# Designing a minibinder against ribosomal protein uS17

The target is small ribosomal subunit protein uS17 from Mycoplasma pneumoniae.

Target sequence: MKRNQRKVLIGIVKSTKNAKTATVQVESRFKHPLYHKSVVRHKKYQAHNEGEVLAKDGDKVQIVETRPLSATKRFRIAKIIERAK

Starting binder: DEEERARYKAERVMRDLENAVENYDFDSDLSDEELYEEVLNMFLDKIEDNIYEMFGYDDFELFFESDDEEVRLFLYIAFIMFEEFFKEFLKEFR

The predicted pose of the binder on its target:
Amino acid sequence: MKRNQRKVLIGIVKSTKNAKTATVQVESRFKHPLYHKSVVRHKKYQAHNEGEVLAKDGDKVQIVETRPLSATKRFRIAKIIERAK
Amino acid sequence: DEEERARYKAERVMRDLENAVENYDFDSDLSDEELYEEVLNMFLDKIEDNIYEMFGYDDFELFFESDDEEVRLFLYIAFIMFEEFFKEFLKEFR
Repeated sequence: MKRNQRKVLIGIVKSTKNAKTATVQVESRFKHPLYHKSVVRHKKYQAHNEGEVLAKDGDKVQIVETRPLSATKRFRIAKIIERAK
Repeated sequence: DEEERARYKAERVMRDLENAVENYDFDSDLSDEELYEEVLNMFLDKIEDNIYEMFGYDDFELFFESDDEEVRLFLYIAFIMFEEFFKEFLKEFR
């Protein structure tokens, strides 16, 4: 089953050591199938990070699913919500 | 049938988790709760790695919200197996 819309996610940049790429950690929640309580999940995404305004480690960013030209899903930095202090 | 298929799929995920845990260097100073959270996240990642092949889902959140009976059985069985796995892991880790 697939989403009918592009994903928009918010996360914290954990690494920009690779050129043109930011590793963004996104927190999500789901309900535990046995205990029915909220469980927190953290997942890292690779987002394209290129241009005059570059995301840096610690920045809070919005990433958006890009149209795929390959078999894998891809994301890009859409905007920087909050710069790292 | 559905239960048997779900059990086989849960067993595959648990084997992937066991391999990942064996190869991971856990901080010995973690509390039991912190350790549970780390192993749980590894478990969730192994589930996500398999949902396309096993069930045709490419979205983790949609998979967990699925009304498909085999998916519901798989999640129930897999989480029971995970809780037992963690209890044994913790005994050996400590």

Every structure and binding effect below is computed, a plausible estimate rather than a measurement.

## 1. F60I

Carrying F60I, the binder is predicted to bind slightly worse than the parent sequence, meaning the best design so far, here the starting one. In helix 3, F60 rests against target R41. The smaller isoleucine meets target F30 instead, which binder F79 stops touching. New contacts elsewhere apparently do not compensate, and F60 stays.

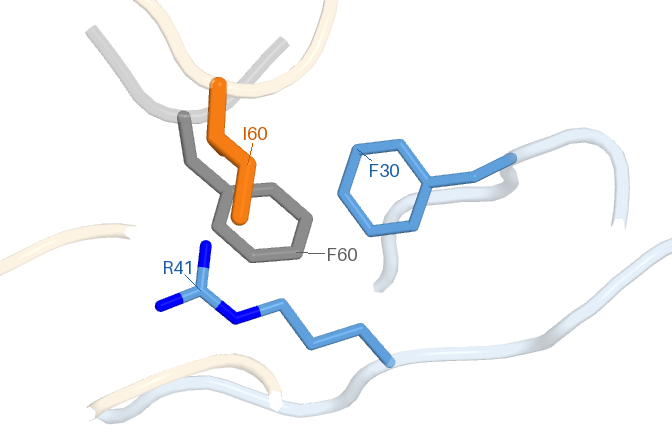
F60I beside target F30 and R41, with the old side chain gray, the new one orange and target residues blue. Dashes in these pictures mark polar contacts in a single prediction; some don't hold up in repeat predictions, and the text doesn't count them.

## 2. D58Q

The D58Q mutant, set against the parent sequence, is an equivalent binder in the prediction. Loop residue D58 lies against target K2, while glutamine finds no lasting partner. The negative charge seems dispensable, but the swap gains nothing and is dropped.

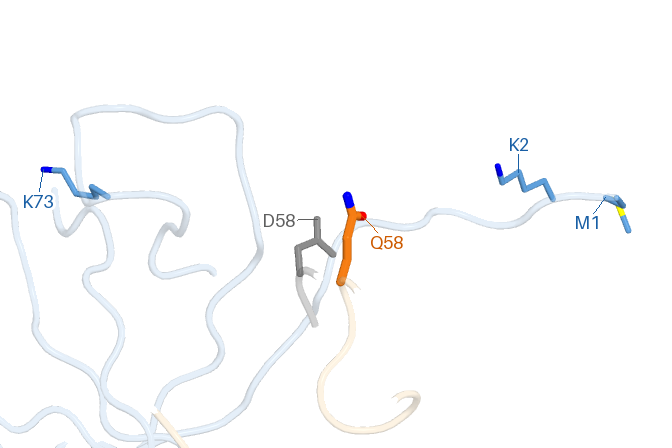
D58Q near target M1, K2 and K73.

## 3. A20F, E61D and L62E

Together, A20F, E61D and L62E make no real difference to predicted binding. Position 20 in helix 1 engages the target in neither form. In helix 3, position 61 gives up a glancing contact with target S28, and position 62 leaves target M1. These contacts look expendable, and the parent sequence stands.

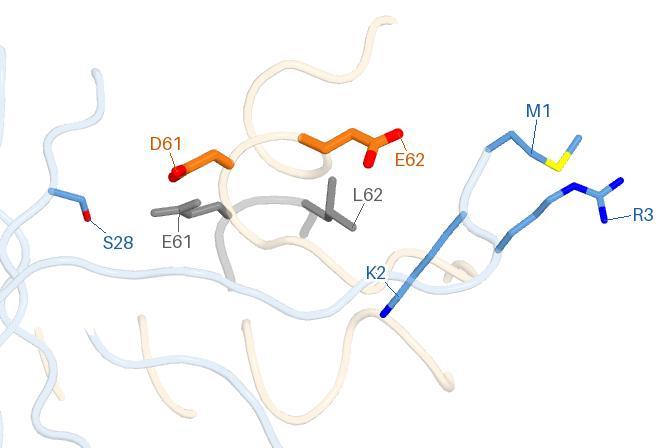
L62E and E61D with target M1, K2, R3 and S28.

## 4. D45N

The binder with D45N should bind about as avidly as the parent sequence, by prediction. In helix 2, a salt bridge to target R41 becomes a hydrogen bond. A neutral partner may suffice because binder E48 also pairs with that arginine. D45 is retained.

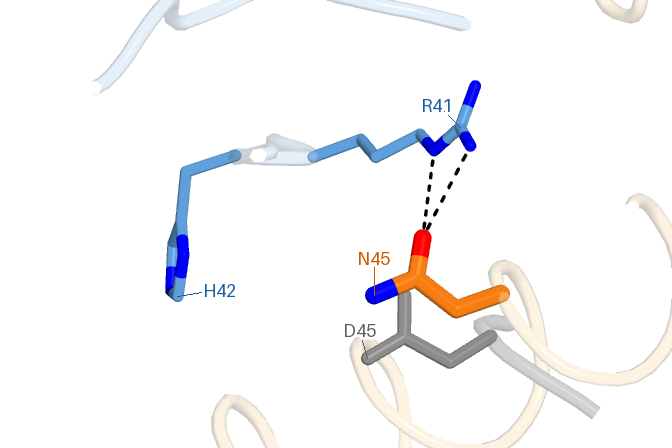
D45N beside target R41 and H42.

## 5. L40A, G56Y and F64L

Our model estimates that L40A, G56Y and F64L together leave binding about unchanged. Position 40 only grazes target V39 either way, and position 56 keeps its backbone hydrogen bond to target M1. At 64 in helix 3, leucine still covers target F30 but no longer reaches P33. None of the swaps is kept.

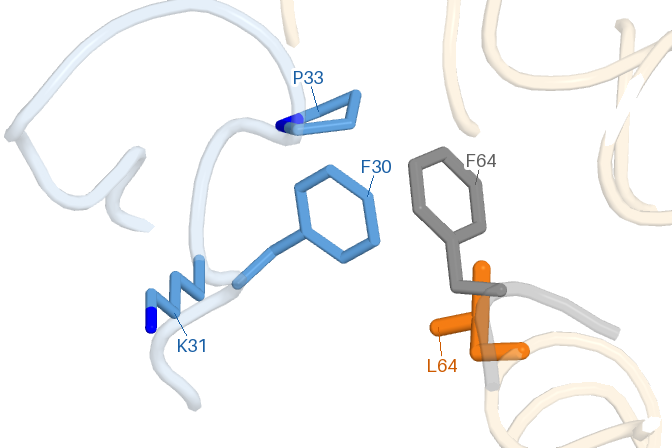
F64L with target F30, K31 and P33.

## 6. L62E

Carrying L62E alone, the binder is expected to bind like the parent sequence. Leucine's nonpolar contact with target M1 gives way to a hydrogen bond from glutamate to that residue's backbone. This looks like an even trade, and L62 remains.

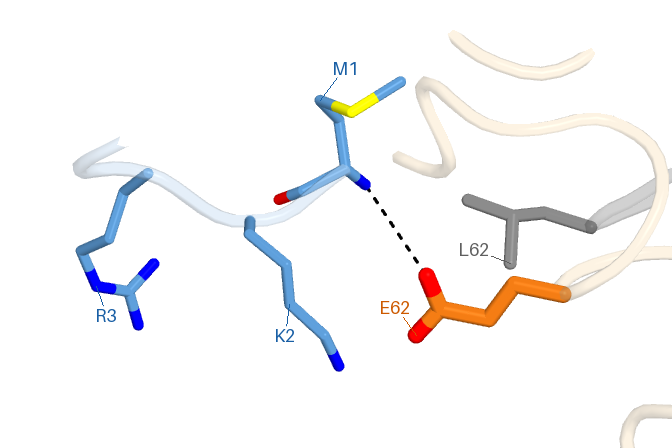
L62E near target M1, K2 and R3.

## 7. Y57M

Set against the parent sequence, the Y57M mutant is a weaker predicted binder. The loop tyrosine leans on target M1, whereas methionine makes no stable contact. Other mutants lose this contact without penalty, so it cannot be the whole explanation; the ring may also support the loop's shape. Y57 stays.

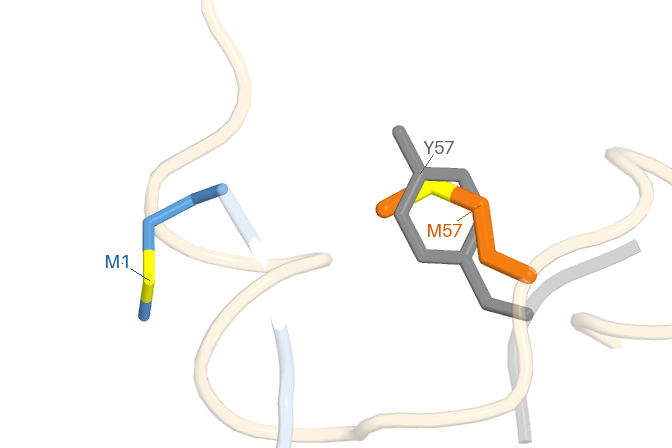
Y57M beside target M1.

## 8. L44M, E61Q and F79L

The swaps L44M, E61Q and F79L make predicted binding far worse, and are discarded. In the parent sequence, L44 contacts target F30 and R41, E61 brushes target S28, and F79 in helix 4 spans target F30, H32, P33 and L34. The mutant cannot be placed reliably on the target. Disrupted hydrophobic packing is a plausible cause, but no single swap can be blamed.

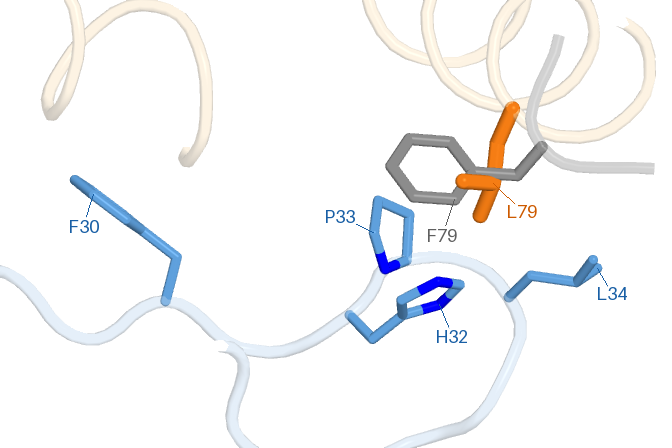
The F79L site with target F30, H32, P33 and L34.

## 9. F64Y

The binder with F64Y is expected to bind far more avidly than the parent sequence. Phenylalanine sits against target F30 and P33. Tyrosine keeps the F30 contact, lies along target K31 and hydrogen bonds to its backbone. The added hydroxyl probably anchors the ring without sacrificing its hydrophobic face. Binder Y36 and N41 also gain hydrogen bonds, to target H32 and the target V40 backbone respectively. This mutant becomes the parent sequence.

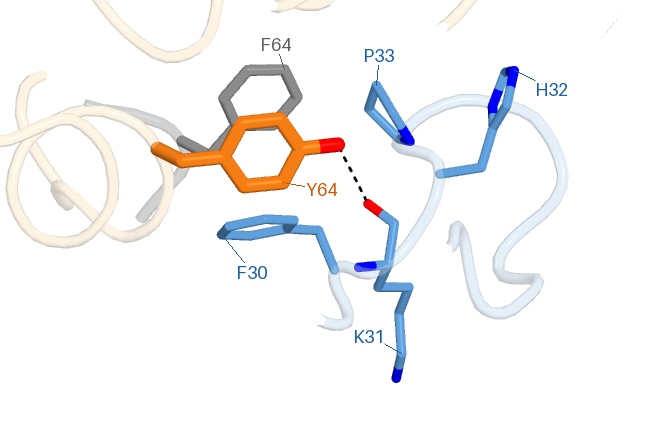
F64Y with target F30, K31, H32 and P33.

## 10. D58Y

Our model estimates that D58Y diminishes binding. In the current parent, D58 touches target K2 and shares a backbone hydrogen bond with target M1. Tyrosine turns to target N4 and K73, while binder G56 and Y57 lose their hold on M1. Since glutamine is tolerated in mutant 2, bulk that displaces the target's N-terminus is a likelier cause than lost charge. D58 stays.

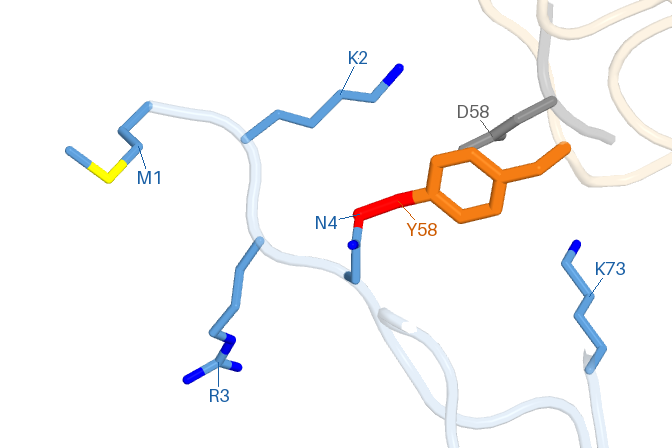
D58Y among target M1, K2, R3, N4 and K73.

## 11. L44F

Carrying L44F, the binder is predicted to bind slightly better than the parent sequence. Leucine in helix 2 contacts target R41, and phenylalanine extends that footprint to target V39. The broader ring plausibly covers more of this strand, where the valine and the arginine's aliphatic stem offer nonpolar surface. The swap is carried forward.

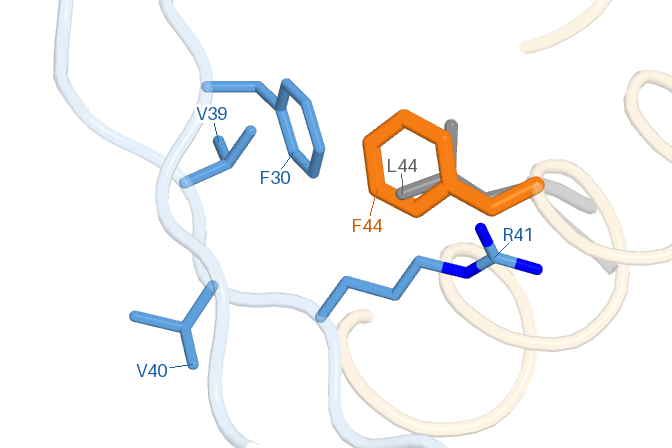
L44F against target F30, V39, V40 and R41.

## 12. F44Q

The F44Q mutant is computed to be a weaker binder than the parent sequence. Glutamine still reaches target R41 but loses V39, and binder N41 no longer bonds to the target V40 backbone. A polar amide seems a poor substitute for a ring on this surface, so F44 remains.

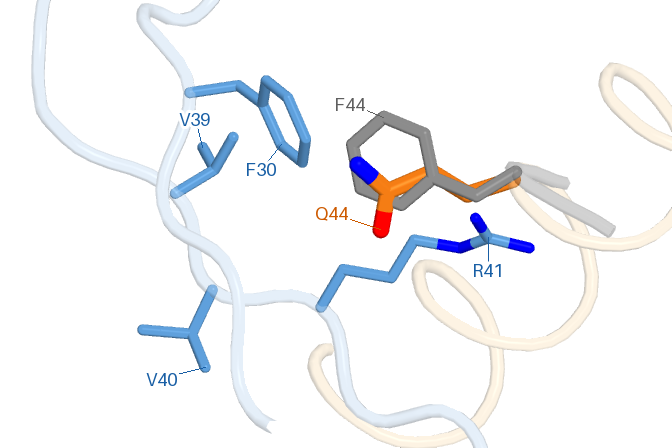
F44Q with target F30, V39, V40 and R41.

## 13. F44D

F44D makes the binder's predicted binding far worse. The ring that covers target V39 and R41 is gone, and no dependable bound arrangement emerges. Although aspartate might seem a natural partner for arginine, it is short and costly to strip of water, which probably matters more at a packing position. The swap is rejected.

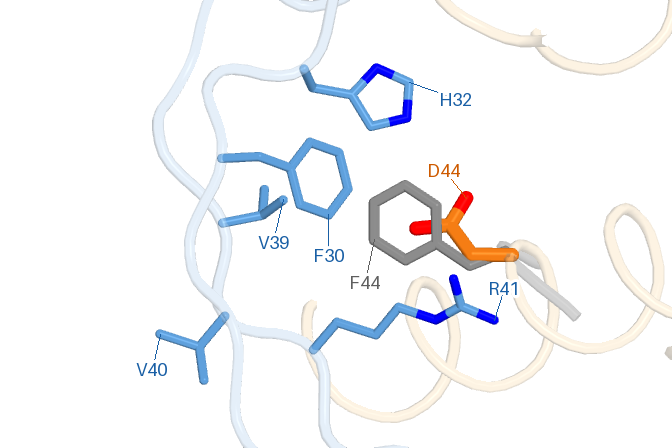
The F44D site with target F30, H32, V39, V40 and R41.

## 14. Y64L

The binder with Y64L is predicted to bind far less avidly than the parent sequence. Leucine retains target F30 but loses both the packing and the backbone hydrogen bond at target K31. The same leucine appears harmless in mutant 5, presumably because there it replaces phenylalanine, which has no such bond to lose. Y64 is kept.

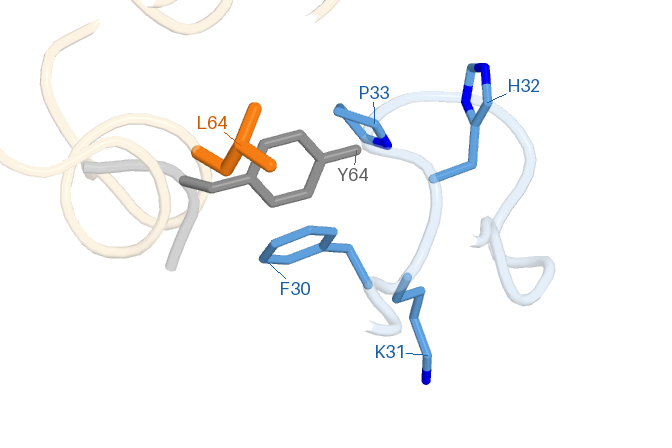
Y64L beside target F30, K31, H32 and P33.

## 15. F79I

Our model estimates that F79I weakens binding. Both side chains touch target H32, P33 and L34, so their partners alone do not explain the loss. Branched isoleucine may seat helix 4 differently from a flat ring: binder E83 loses its hydrogen bond to target H32, and binder F44 shifts off target V39. F79 stays.

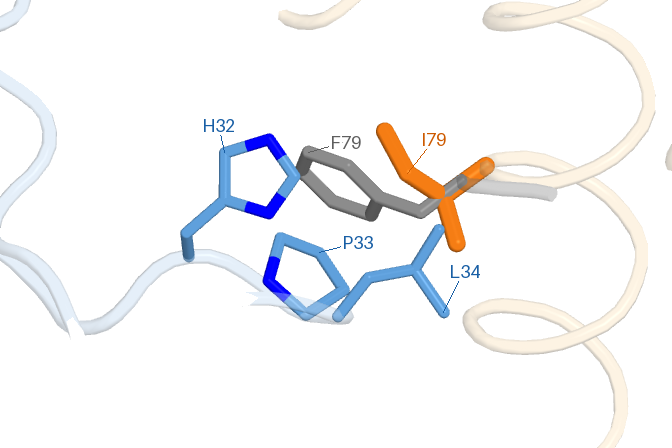
F79I with target H32, P33 and L34.

## 16. G56Y

Carrying G56Y, the binder is expected to bind much like the parent sequence. The hydrogen bond to target M1 runs from backbone to backbone and survives the swap, which may explain why a large side chain changes so little. G56 is retained.

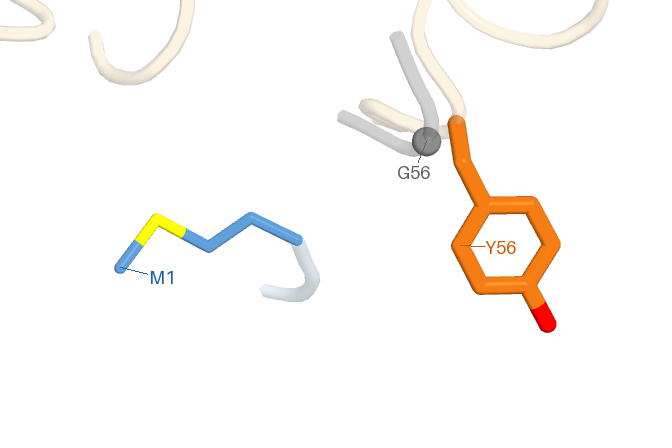
G56Y beside target M1.

## 17. E37Q, N41D and I80Y

The mutant with E37Q, N41D and I80Y, set against the parent sequence, is a stronger predicted binder. In helix 2, E37 has no regular partner, but Q37 rests on target H42 and takes over the hydrogen bond that binder N41 makes to the target V40 backbone. D41 keeps the bond to the target H42 side chain and adds one to its backbone. In helix 4, Y80 contacts target L34, as isoleucine does.

Closer polar pairing along the target strand may explain the gain, though no swap is tested alone. All three enter the parent sequence.

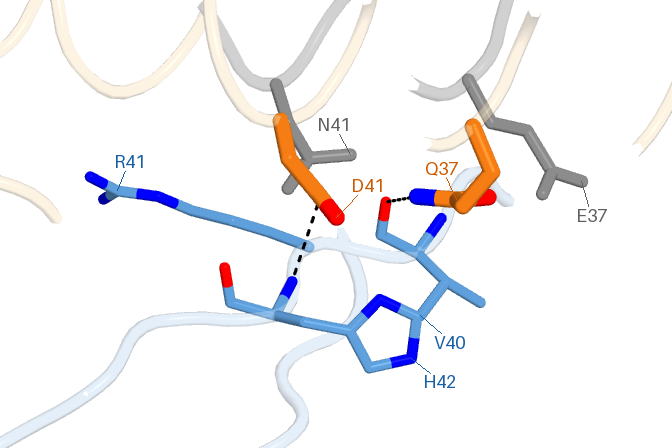
N41D and E37Q along target V40, R41 and H42.

## 18. Y64T

Y64T makes the binder bind worse in the prediction, and is not adopted. Tyrosine engages target F30 and K31, while threonine holds on to neither. Its hydroxyl probably sits too near the helix to reach the target backbone. The contacts do not explain why the penalty is milder than for leucine, though the parent sequences differ.

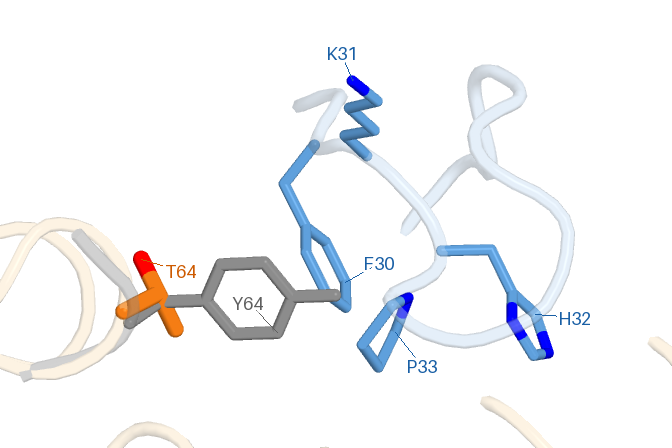
Y64T with target F30, K31, H32 and P33.

## The resulting design

The best design is mutant 17, which carries E37Q, N41D, L44F, F64Y and I80Y. It is predicted to bind far better than the starting binder, and its interface is modelled with confidence.

Final sequence: DEEERARYKAERVMRDLENAVENYDFDSDLSDEELYQEVLDMFFDKIEDNIYEMFGYDDFELFYESDDEEVRLFLYIAFYMFEEFFKEFLKEFR

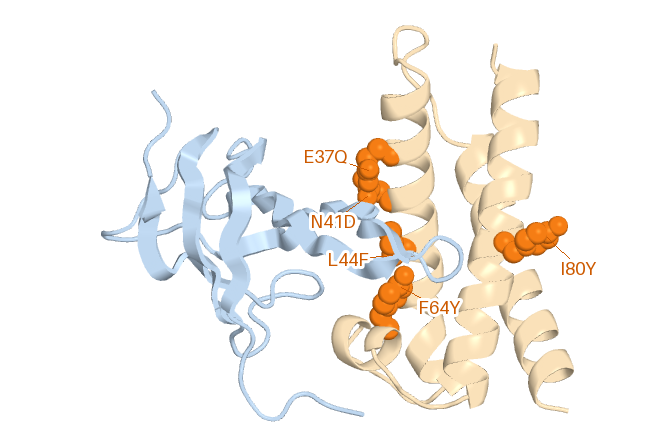
The whole final complex, with the target pale blue, the binder pale orange and side chains that differ from the start as orange spheres.

## What this target wants from a binder

The predictions favor aromatic side chains over the target surface formed by F30 to L34, V39 and R41. The clearest preference is tyrosine at binder position 64, where it both covers target F30 and bonds to the target K31 backbone. Binder position 44 favors a hydrophobic residue, with phenylalanine slightly ahead of leucine, and position 79 favors phenylalanine over isoleucine.

Polar contacts surround these rings. Binder Q37 and D41 pair with target V40 and H42, and are favored as a set with Y80. Binder D45 and E48 meet target R41, although the charge at 45 appears optional. The binder loop at 56 to 58 holds the target's N-terminus, tolerating tyrosine at 56 and preferring it to methionine at 57.

The predictions argue against polar or acidic residues at binder position 44, smaller nonaromatic ones at 64 or 79, and a bulky ring at 58.